# Binder Chemistry at a Glutamate-Rich Helix End: Worked Problems

Target, an HTH arsR-type domain-containing protein from Bacillales: MDSLTIMEKQLKAVSDANRLKLLACLKQGEVCVCDLVDVLKVSQPAVSQQLRKLKEADIILERKKGTWKHYRLHEEQSPYIQAIIEELEPISYKHCGPTCSSQEGDD

Starting binder, a nanobody of 116 residues: EVQLVESGGGLVQAGGSLGLSCSASGLIFSLAAMGWYRQAPGKQREFVARINSRGRILYADTVKGRFTISRDNAKNTVYLQMNSLKPEDTAVYYCSSFTILGGTYWGQGTLVTVSS

This is the structural model for those sequences.
Amino acid sequence: MDSLTIMEKQLKAVSDANRLKLLACLKQGEVCVCDLVDVLKVSQPAVSQQLRKLKEADIILERKKGTWKHYRLHEEQSPYIQAIIEELEPISYKHCGPTCSSQEGDD
Amino acid sequence: EVQLVESGGGLVQAGGSLGLSCSASGLIFSLAAMGWYRQAPGKQREFVARINSRGRILYADTVKGRFTISRDNAKNTVYLQMNSLKPEDTAVYYCSSFTILGGTYWGQGTLVTVSS
């Protein structure tokens, strides 16, 4: 895959206010999908769709921790994506705890 | 275990100057974006200055021309030189660090009081 195609995909992935907010949340470390839903105050399918776009562009990583998906910044970032992330103000969230232990989950 | 330790805070009169420093350990400093934030009583923490891993600098509009951020990668230290201080600059000043692998860390803060 040529470098312009990769760059275009990544730049399109970050060219959205909600996706930039998700990246700002991830500046503090790995975050459970439920906490990202609370930060954006939208439906979980809407957050998951945005996370999928960032993941397909190789900007974030997903892992399953127990029953919940967690997301973190990819360890290797293109210099232009790293510069964008460094410029974002980190977003604090109340429940950035070690686990998503809420039993009010949705199906 | 990332640790950020601020120093240099104190009491200074309006129009005066004060230099802050922040010593970092437990991270690869040359890969870090470093920053300063401040929080006045009853207010939200606000951005002051940032110097990214490649040396690009950004200031809040309220401090441009008065404050200077710099870094010394050999000493794992970031600095904030504050000149022409105003009572509105009174706050607890926090050092911050960010790396892609390590995430974001905050120091415990150092108090700066500017008296008129």
């Amino acid at each position: 895959m040529d470098s312009l195609t990769i760059m275009e995909k990544q730049l399109k992935a970050v060219s959205d206010a909600n996706r930039l907010k998700l990246l700002a949340c991830l500046k503090q470390g790995e975050v459970c999908v439920c906490d990202l839903v609370d930060v954006l105050k939208v439906s979980q399918p809407a957050v998951s769709q945005q996370l999928r776009k960032l993941k397909e562009a190789d900007i974030i990583l997903e892992r399953k921790k127990g029953t919940w998906k967690h997301y973190r910044l990819h360890e290797e970032q293109s210099p232009y994506i790293q510069a964008i992330i460094e410029e974002l103000e980190p977003i604090s969230y109340k429940h950035c705890g070690p686990t998503c232990s809420s039993q009010e989950g949705d199906d | 275990e990332v640790q950020l330790v601020e120093s240099g805070g104190g009491l200074v009169q309006a129009g005066g100057s004060l230099g802050l420093s922040c010593s970092a350990s437990g991270l690869i400093f040359s890969l870090a974006a470093m920053g300063w934030y401040r929080q006045a009583p009853g207010k939200q923490r606000e951005f002051v200055a940032r110097i990214n891993s490649r040396g690009r600098i950004l200031y809040a509009d309220t401090v441009k021309g008065r404050f200077t951020i710099s870094r010394d990668n050999a000493k794992n230290t970031v600095y904030l030189q504050m000149n022409s201080l105003k009572p509105e600059d009174t706050a607890v000043y926090y050092c911050s660090s960010f790396t892609i692998l390590g995430g974001t860390y905050w120091g415990q803060g150092t108090l700066v009081t500017v008296s008129s």

Residues are numbered sequentially along each chain as shown. ArsR-type proteins are typically DNA-binding transcriptional regulators.

The site on the target combines helix residues (Lys27, Gln28, Pro79, Gln82, Ile85, Glu86, Glu87), the strand residue Leu73, and loop residues His74, Glu75, Gln77, Glu89 and Pro90. It is rich in acid, with a small greasy patch around Leu73 and Ile85.

In the starting model, the binder's Arg50 (CDR2) forms salt bridges with target Glu87 and Glu89, and Arg56 forms one with Glu87. Ser53 hydrogen-bonds to Glu86 through both backbone and side chain. In CDR3, Phe98 packs against Lys27, Leu73, Ile85 and Glu86, Ile100 covers Glu75, Gln77, Gln82 and Ile85, and Thr104 hydrogen-bonds to the backbone of Lys27. Framework residues Tyr37 and Phe47 lie against Glu89.

All structures here are modelled, and whether an edit helps, hurts or leaves binding alone is likewise a computed judgment, not a measurement. Each mutant is compared with the incumbent, the best design so far.

## 1. Arg50 to Lys with Ser53 to Gly

Problem: Both edits fall in CDR2. One swaps a basic side chain for another, and the other removes a small polar side chain. What happens to binding?

Solution: The double mutant is predicted to be deleterious, so the starting design remains the incumbent. Arg50 bridges both Glu87 and Glu89, whereas Lys50 keeps only the Glu89 salt bridge and adds a side-chain hydrogen bond to the backbone of Glu87. Gly53 loses Ser53's hydrogen bonds to Glu86. Fewer polar links to the acidic helix may explain the drop, though the two edits are not separated.

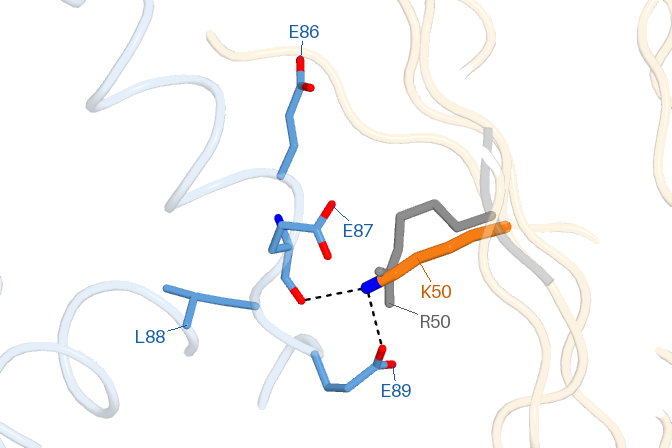
Arg50 to Lys near target Glu86, Glu87, Leu88 and Glu89, with the old side chain in gray, the new one in orange and the target's residues in blue. Only one of the repeated predictions is pictured each time, with dashes for its possible hydrogen bonds; the text goes by what most predictions agree on, which may be fewer bonds.

## 2. Leu31 to Ile with Leu58 to Glu

Problem: Leu31 in CDR1 changes only its branching, while Leu58 in CDR2 becomes acidic. Does the mutant gain or lose?

Solution: The pair is predicted to be neutral, and the incumbent stays. Leu31 only grazes Glu86, and Ile31 does much the same, reaching Gln82 as well. Leu58 lies at the fringe of Glu87, and Glu58 puts a like charge there, which would normally be unwelcome. Ile100 also picks up packing against Leu73. The contacts do not show why the added acid carries no visible cost.

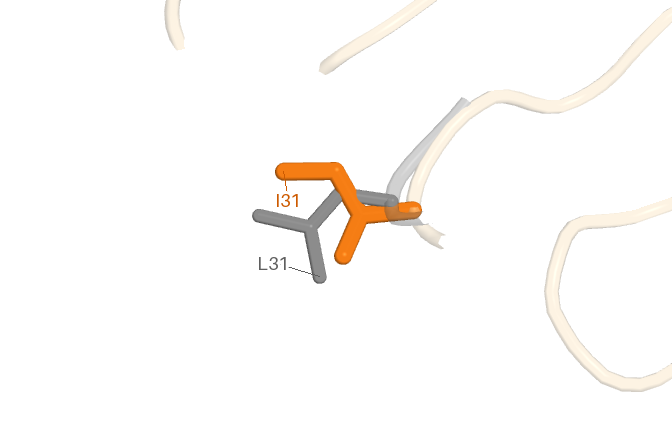
Leu31 to Ile on the binder, with no target residue close enough to be drawn.

## 3. Asn52 to Asp with Gly103 to Ala

Problem: Asn52 in CDR2 gains a negative charge, and Gly103 in CDR3 gains a methyl group. How does this mutant fare?

Solution: It is predicted to impair binding severely, and the incumbent is kept. Asn52 makes light contact with Glu86 and Glu87, and Gly103 with Lys27 and Gln28. The mutant has no reliably modelled placement on the target, so its new contacts cannot be read. An acid facing two glutamates is a plausible source of trouble, but Ala103 may contribute too.

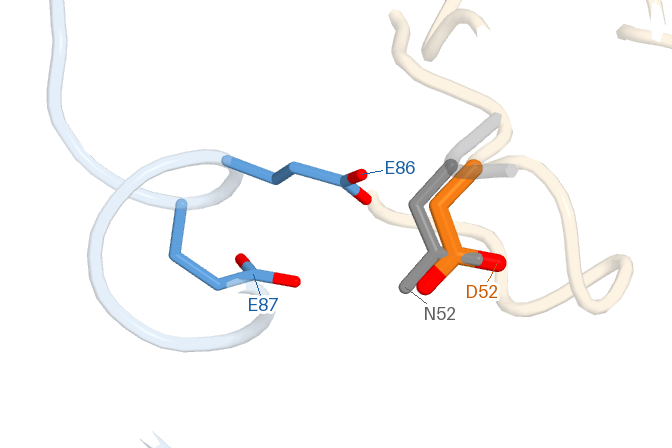
Asn52 to Asp near target Glu86 and Glu87, with the mutant laid onto the earlier design's pose.

## 4. Leu58 to Met with Leu101 to Lys

Problem: Leu58 becomes another greasy residue, while Leu101 in CDR3 becomes basic. What is the effect?

Solution: The double mutant is predicted to be beneficial and becomes the new incumbent. Met58 still only skims Glu87, as Leu58 does. Lys101 keeps the packing against Glu75 and brings a positive charge to that acid, a likely reason for the gain, although no salt bridge appears in the model. Phe47 loses its packing against Glu89, so the improvement comes despite a lost contact.

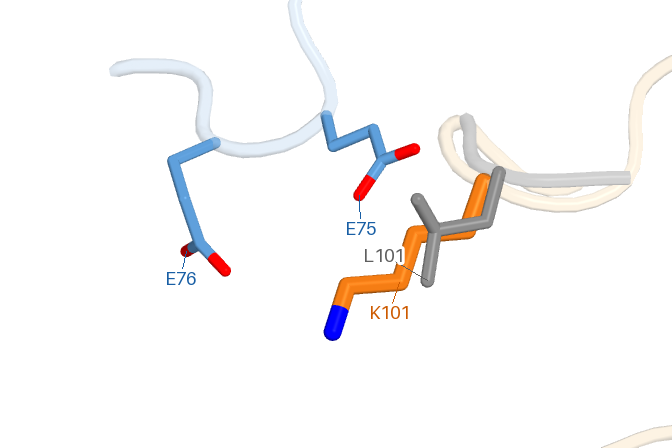
Leu101 to Lys near target Glu75 and Glu76.

## 5. Ala33 to Ser with Ile100 to Leu

Problem: Starting from the incumbent with Met58 and Lys101, Ala33 in CDR1 gains a hydroxyl and Ile100 in CDR3 changes shape but not size. Does either matter?

Solution: Together they are predicted to be neutral, and neither is carried forward. Ser33 packs against Glu86 just as Ala33 does. Leu100 holds Glu75, Gln77 and Gln82 but gives up Ile85. Nearby, Arg50 gains a hydrogen bond to the backbone of Glu86, Asn52 trades a hydrogen bond to Glu87 for one to Glu86, and Ser53 loses its backbone hydrogen bond. These gains and losses may roughly cancel.

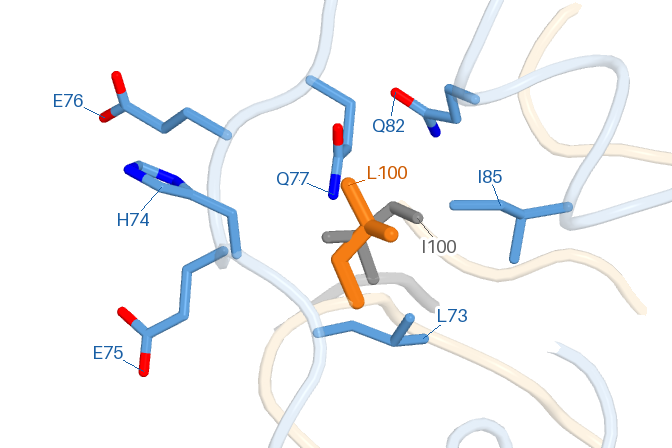
Ile100 to Leu near target Leu73, His74, Glu75, Glu76, Gln77, Gln82 and Ile85.

## 6. Leu31 to Ile with Phe98 to Leu

Problem: The Leu31 edit returns, now beside the replacement of an aromatic ring in CDR3 by a smaller aliphatic side chain. What follows?

Solution: The mutant is predicted to be strongly deleterious, and the incumbent holds. Phe98 packs against Lys27, Leu73, Ile85 and Glu86, whereas Leu31 touches its neighbors only lightly. No dependable pose emerges for the mutant. Leu98 has less surface to fill the greasy patch, which may be the larger problem, since Ile31 is neutral in its earlier pairing.

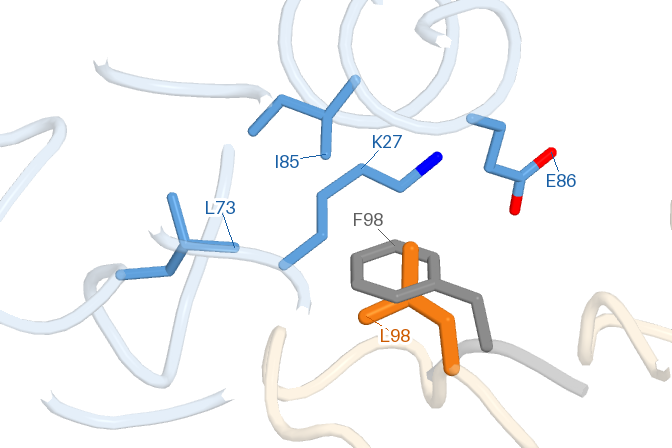
Phe98 to Leu near target Lys27, Leu73, Ile85 and Glu86.

## 7. Arg56 to Asn with Phe98 to Tyr

Problem: Arg56 in CDR2 loses its charge, and Phe98 keeps its ring but gains a hydroxyl. Is the ring enough?

Solution: This mutant is predicted to impair binding by a wide margin, so nothing changes in the incumbent. Arg56 forms a salt bridge with Glu87 that neutral Asn56 cannot make, and Phe98 sits against Leu73 and Ile85, where a polar hydroxyl may be poorly suited. The mutant's placement is again unreliable, and the two effects cannot be told apart.

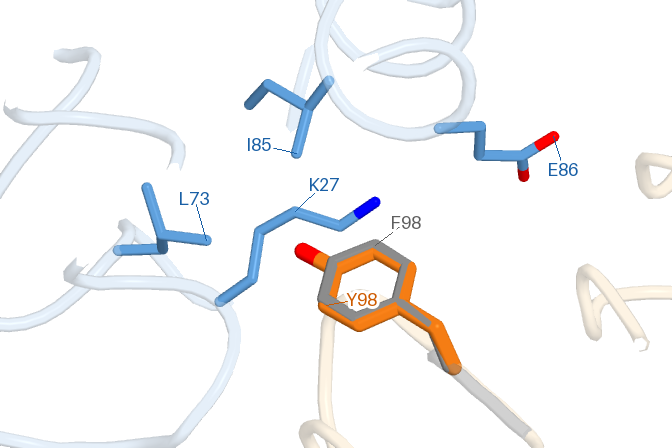
Phe98 to Tyr near target Lys27, Leu73, Ile85 and Glu86.

## 8. Asn52 to Arg with Ser53 to Gly

Problem: Asn52 becomes basic near an acidic helix, while its neighbor Ser53 loses its side chain. Which way does the balance tip?

Solution: The combination is predicted to be deleterious, and the incumbent remains. Asn52 packs against Glu86 and hydrogen-bonds to Glu87; Arg52 keeps the packing and forms salt bridges with both acids. Gly53, however, loses Ser53's hydrogen bonds to Glu86. That loss may outweigh the added charge pairing, which shows that extra salt bridges do not guarantee a better prediction.

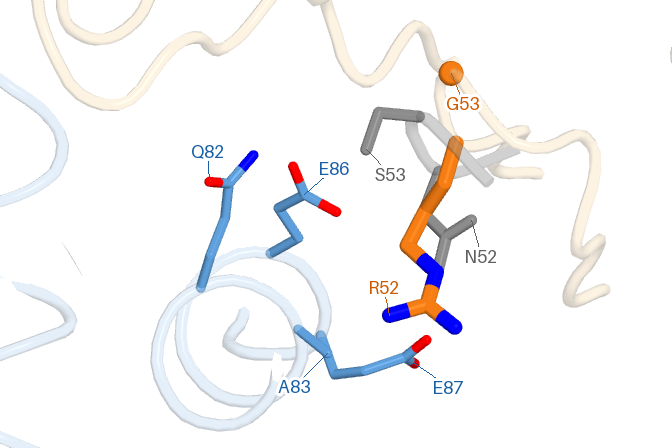
Asn52 to Arg and Ser53 to Gly near target Gln82, Ala83, Glu86 and Glu87.

## 9. Met58 to Thr with Ile100 to Leu

Problem: Ile100 to Leu returns, this time with a small polar residue replacing Met58. Does the new partner alter the result?

Solution: This pair is predicted to improve binding and becomes the incumbent. Met58 merely brushes Glu87, whereas Thr58 hydrogen-bonds to it. Leu100 again keeps Glu75, Gln77 and Gln82 without Ile85. Phe47 regains packing against Glu89, and Arg50 gains a hydrogen bond to the backbone of Glu86, while Asn52 loses its bond to Glu87. The new polar contact at 58 is a reasonable explanation, but Thr58 is not tested alone.

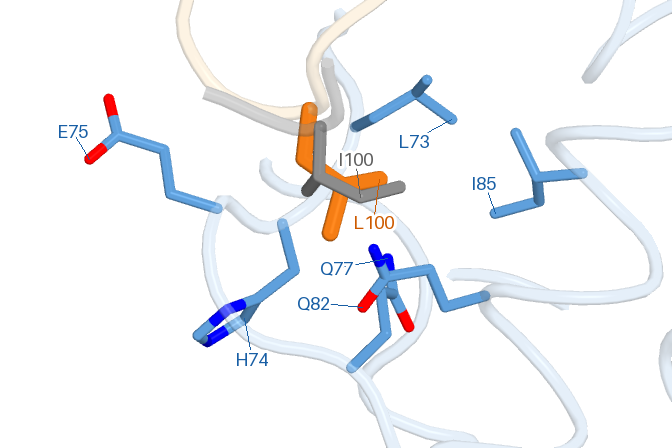
Ile100 to Leu near target Leu73, His74, Glu75, Gln77, Gln82 and Ile85.

## 10. Ser53 to Tyr with Leu100 to Val

Problem: In the incumbent, which now carries Thr58, Leu100 and Lys101, Ser53 becomes large and aromatic and Leu100 is trimmed. What is the cost or gain?

Solution: The mutant is predicted to be far worse, and the incumbent stands. Tyr53 gives up both kinds of hydrogen bond to Glu86 and only skims Gln82 and Glu86. Val100 keeps the same three contacts as Leu100, with a smaller side chain. Asn52 exchanges packing against Glu86 for a hydrogen bond to it. The bulk at 53 may displace a well-fitted small residue, though Val100 could also contribute.

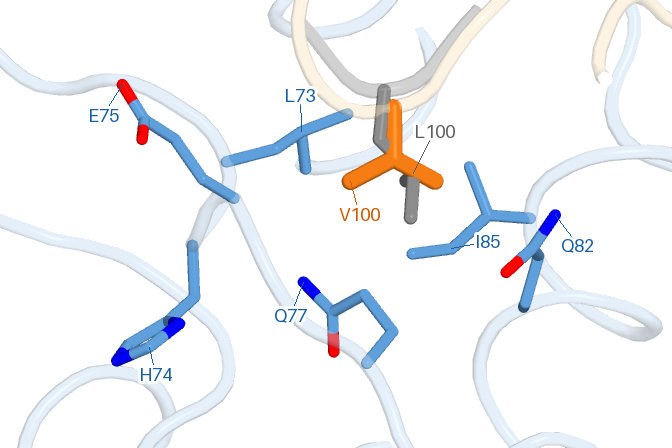
Leu100 to Val near target Leu73, His74, Glu75, Gln77, Gln82 and Ile85.

## 11. Thr58 to Leu with Lys101 to Leu

Problem: Two polar residues, one in CDR2 and one in CDR3, both become leucine. How does binding respond?

Solution: It is predicted to be impaired heavily, and both polar residues stay in the incumbent. Leu58 loses the hydrogen bond to Glu87, and Leu101 still packs against Glu75 but without a positive charge. Arg50 also loses its salt bridge with Glu87. Losing polar and charged partners beside acids probably hurts, with the share of each edit unknown.

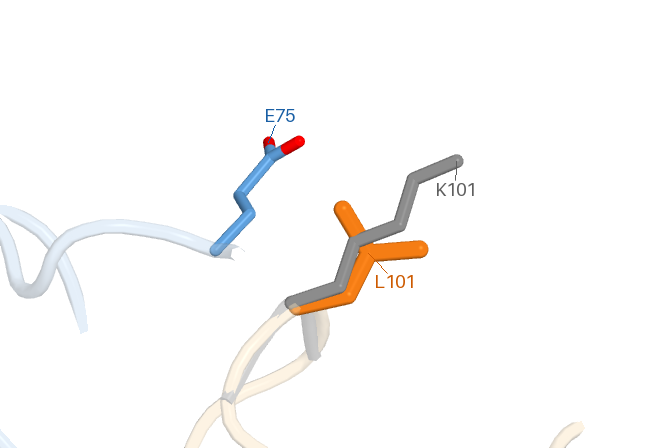
Lys101 to Leu near target Glu75.

## 12. Asn52 to Asp with Arg56 to Val

Problem: Asn52 to Asp comes back, now with Arg56 turned into a neutral, greasy residue. What is the verdict?

Solution: The mutant is predicted to be deleterious, leaving the incumbent in place. Asp52 still packs against Glu86 but sets a like charge near Glu86 and Glu87. Arg56 makes only slight contact with Glu87 in this incumbent, and Val56 does the same. Both edits make the binder less positive near acids, which may explain the decline.

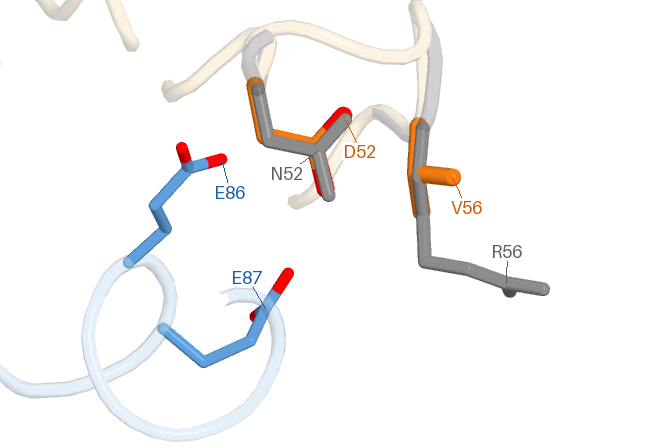
Asn52 to Asp and Arg56 to Val near target Glu86 and Glu87.

## 13. Thr58 to Tyr with Leu100 to Pro

Problem: Thr58 grows into an aromatic residue that keeps a hydroxyl, and Leu100 becomes a rigid proline. Can one offset the other?

Solution: The pair is predicted to be strongly deleterious, and the incumbent is unchanged. Tyr58 keeps the hydrogen bond to Glu87 and adds packing against it. Pro100 retains Gln77 and Gln82 but loses Glu75, and Tyr37 loses its packing against Glu89. Proline's rigidity may disturb the CDR3 loop, since position 58 shows no lost contact.

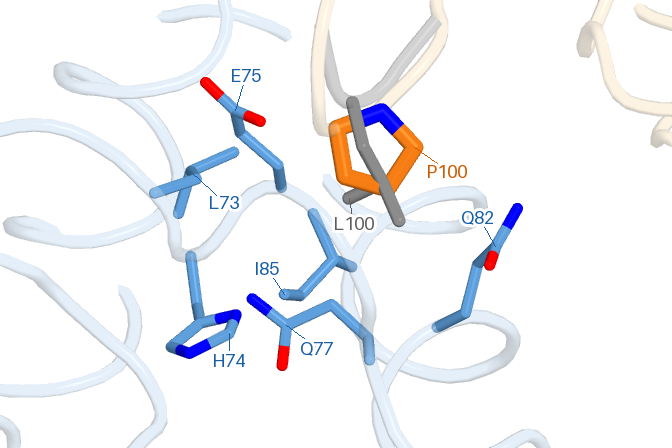
Leu100 to Pro near target Leu73, His74, Glu75, Gln77, Gln82 and Ile85.

## 14. Arg50 to Leu with Phe98 to Tyr

Problem: Arg50 loses its charge altogether, and Phe98 to Tyr is tried with a new partner. What results?

Solution: A large loss is predicted, and the incumbent survives. Leu50 packs against Glu87 but has none of Arg50's salt bridges to Glu87 and Glu89, nor its hydrogen bonds to the backbone of Glu86 and Glu87. Tyr98 keeps Lys27, Ile85 and Glu86 but loses Leu73. Tyr37 also loses its hydrogen bond to Glu89, and Lys101 its packing against Glu75. The missing charge at 50 is a likely contributor, not a proven sole cause.

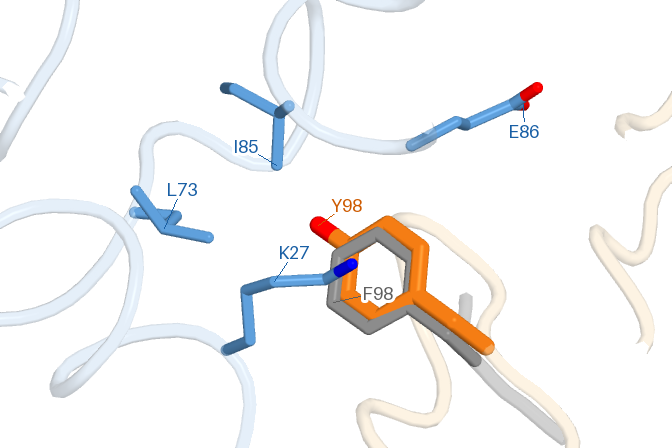
Phe98 to Tyr near target Lys27, Leu73, Ile85 and Glu86.

## 15. Ser53 to Arg with Thr104 to Ser

Problem: Ser53 becomes long and basic, and Thr104 in CDR3 loses a methyl group. Does the charge pay off?

Solution: No; the mutant is predicted to be far worse, and the incumbent stays. Arg53 makes a salt bridge with Glu86 and both packs against and hydrogen-bonds to Gln82, replacing Ser53's hydrogen bonds to Glu86. Ser104 keeps both of Thr104's hydrogen bonds to the backbone of Lys27. These contacts look respectable on paper and do not explain so large a fall.

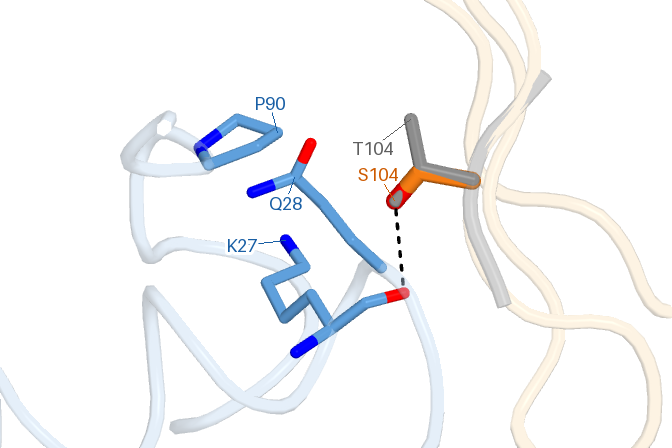
Thr104 to Ser near target Lys27, Gln28 and Pro90.

## 16. Arg50 to Ile with Ser53 to His

Problem: Arg50 is again replaced by a greasy residue, this time with a ring-bearing polar residue at 53. Is binding kept?

Solution: The edits are predicted to impair binding, and the incumbent is retained. Ile50 merely grazes Glu86, losing every salt bridge and hydrogen bond of Arg50. His53 still hydrogen-bonds to Glu86 and packs against Gln82, and Asn52 gains a hydrogen bond to Glu86, but Tyr37 loses its own to Glu89. The lost charge pairing at 50 may outweigh these gains.

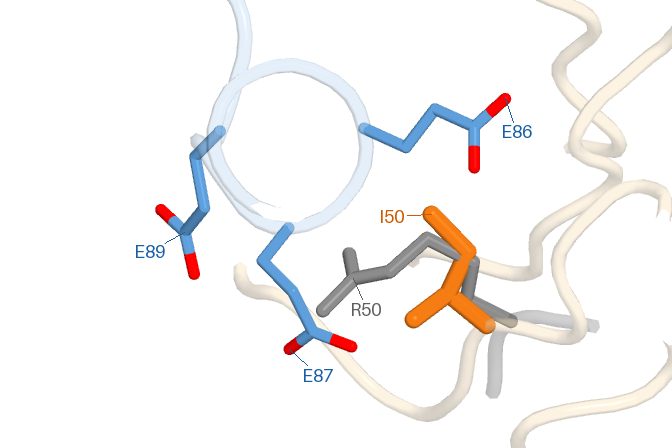
Arg50 to Ile near target Glu86, Glu87 and Glu89.

## 17. Phe98 to Glu with Gly103 to Tyr

Problem: A greasy ring becomes an acid, and the smallest residue becomes a large aromatic one, both in CDR3. What is expected?

Solution: The double mutant is predicted to be severely deleterious, and the incumbent stands. Phe98 packs against Lys27, Leu73, Ile85 and Glu86, while Gly103 lies lightly against Lys27. The mutant has no trustworthy pose. A charged Glu98 suits neither the greasy patch nor nearby Glu86, though Tyr103's bulk may also do harm.

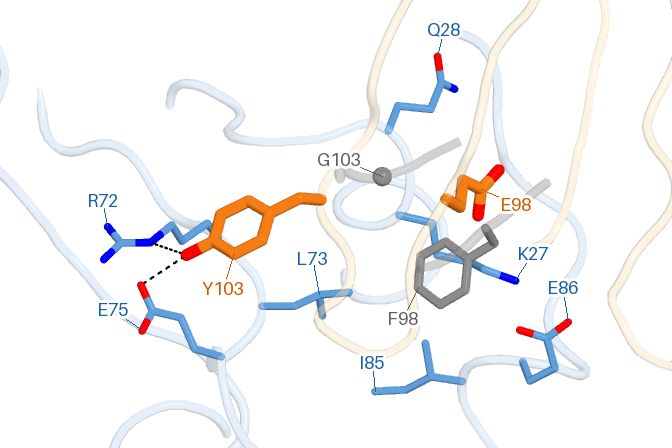
Phe98 to Glu and Gly103 to Tyr near target Lys27, Gln28, Arg72, Leu73, Glu75, Ile85 and Glu86.

## The best design

The overall best is the incumbent from problem 9. It differs from the start by Leu58 to Thr, Ile100 to Leu and Leu101 to Lys, and is predicted to be a large improvement over it.

Final binder: EVQLVESGGGLVQAGGSLGLSCSASGLIFSLAAMGWYRQAPGKQREFVARINSRGRITYADTVKGRFTISRDNAKNTVYLQMNSLKPEDTAVYYCSSFTLKGGTYWGQGTLVTVSS

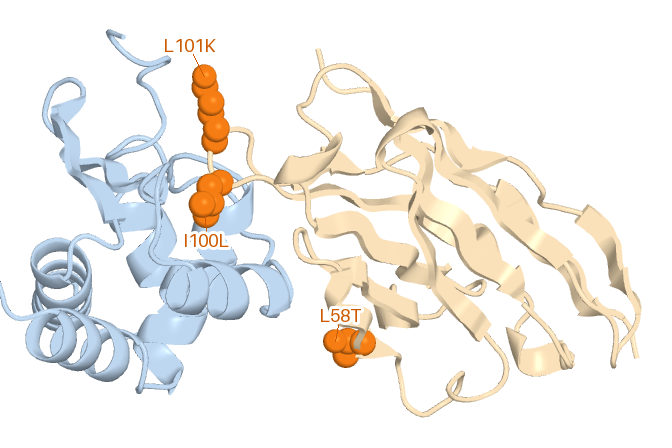
The whole final complex, with the target in pale blue, the binder in pale orange and the side chains that differ from the start as orange spheres.

## What this target wants from a binder

The predictions favor a binder that meets the acids with positive or hydrogen-bonding side chains and fills the small greasy patch with an aromatic ring. Position 50 favors arginine, facing Glu87 and Glu89: Lys, Leu and Ile all appear in weaker mutants, always with a second edit. Position 98 favors phenylalanine against Leu73 and Ile85, since every mutant with Leu, Tyr or Glu there falls far behind.

Position 53 favors a small serine bonded to Glu86. Gly, Tyr, Arg and His all come with losses, even where new contacts form. At 58, a hydrogen bond from threonine to Glu87 accompanies a gain, while at 101 lysine suits Glu75; both lessons rest on paired edits. Position 100 favors leucine in the final setting, with valine and proline in much weaker mutants. Thr104 is worth keeping for its bonds to Lys27, though its one test is inconclusive.

The main thing to avoid is added acid near Glu86 and Glu87: both mutants with Asp52 decline, although Glu58 is neutral in its one trial. Stacking up more positive charge is no cure-all either, as Arg52 and Arg53 form salt bridges in mutants that still lose. Gly103 is best left alone, since both mutants that enlarge it fare far worse, each alongside another risky edit.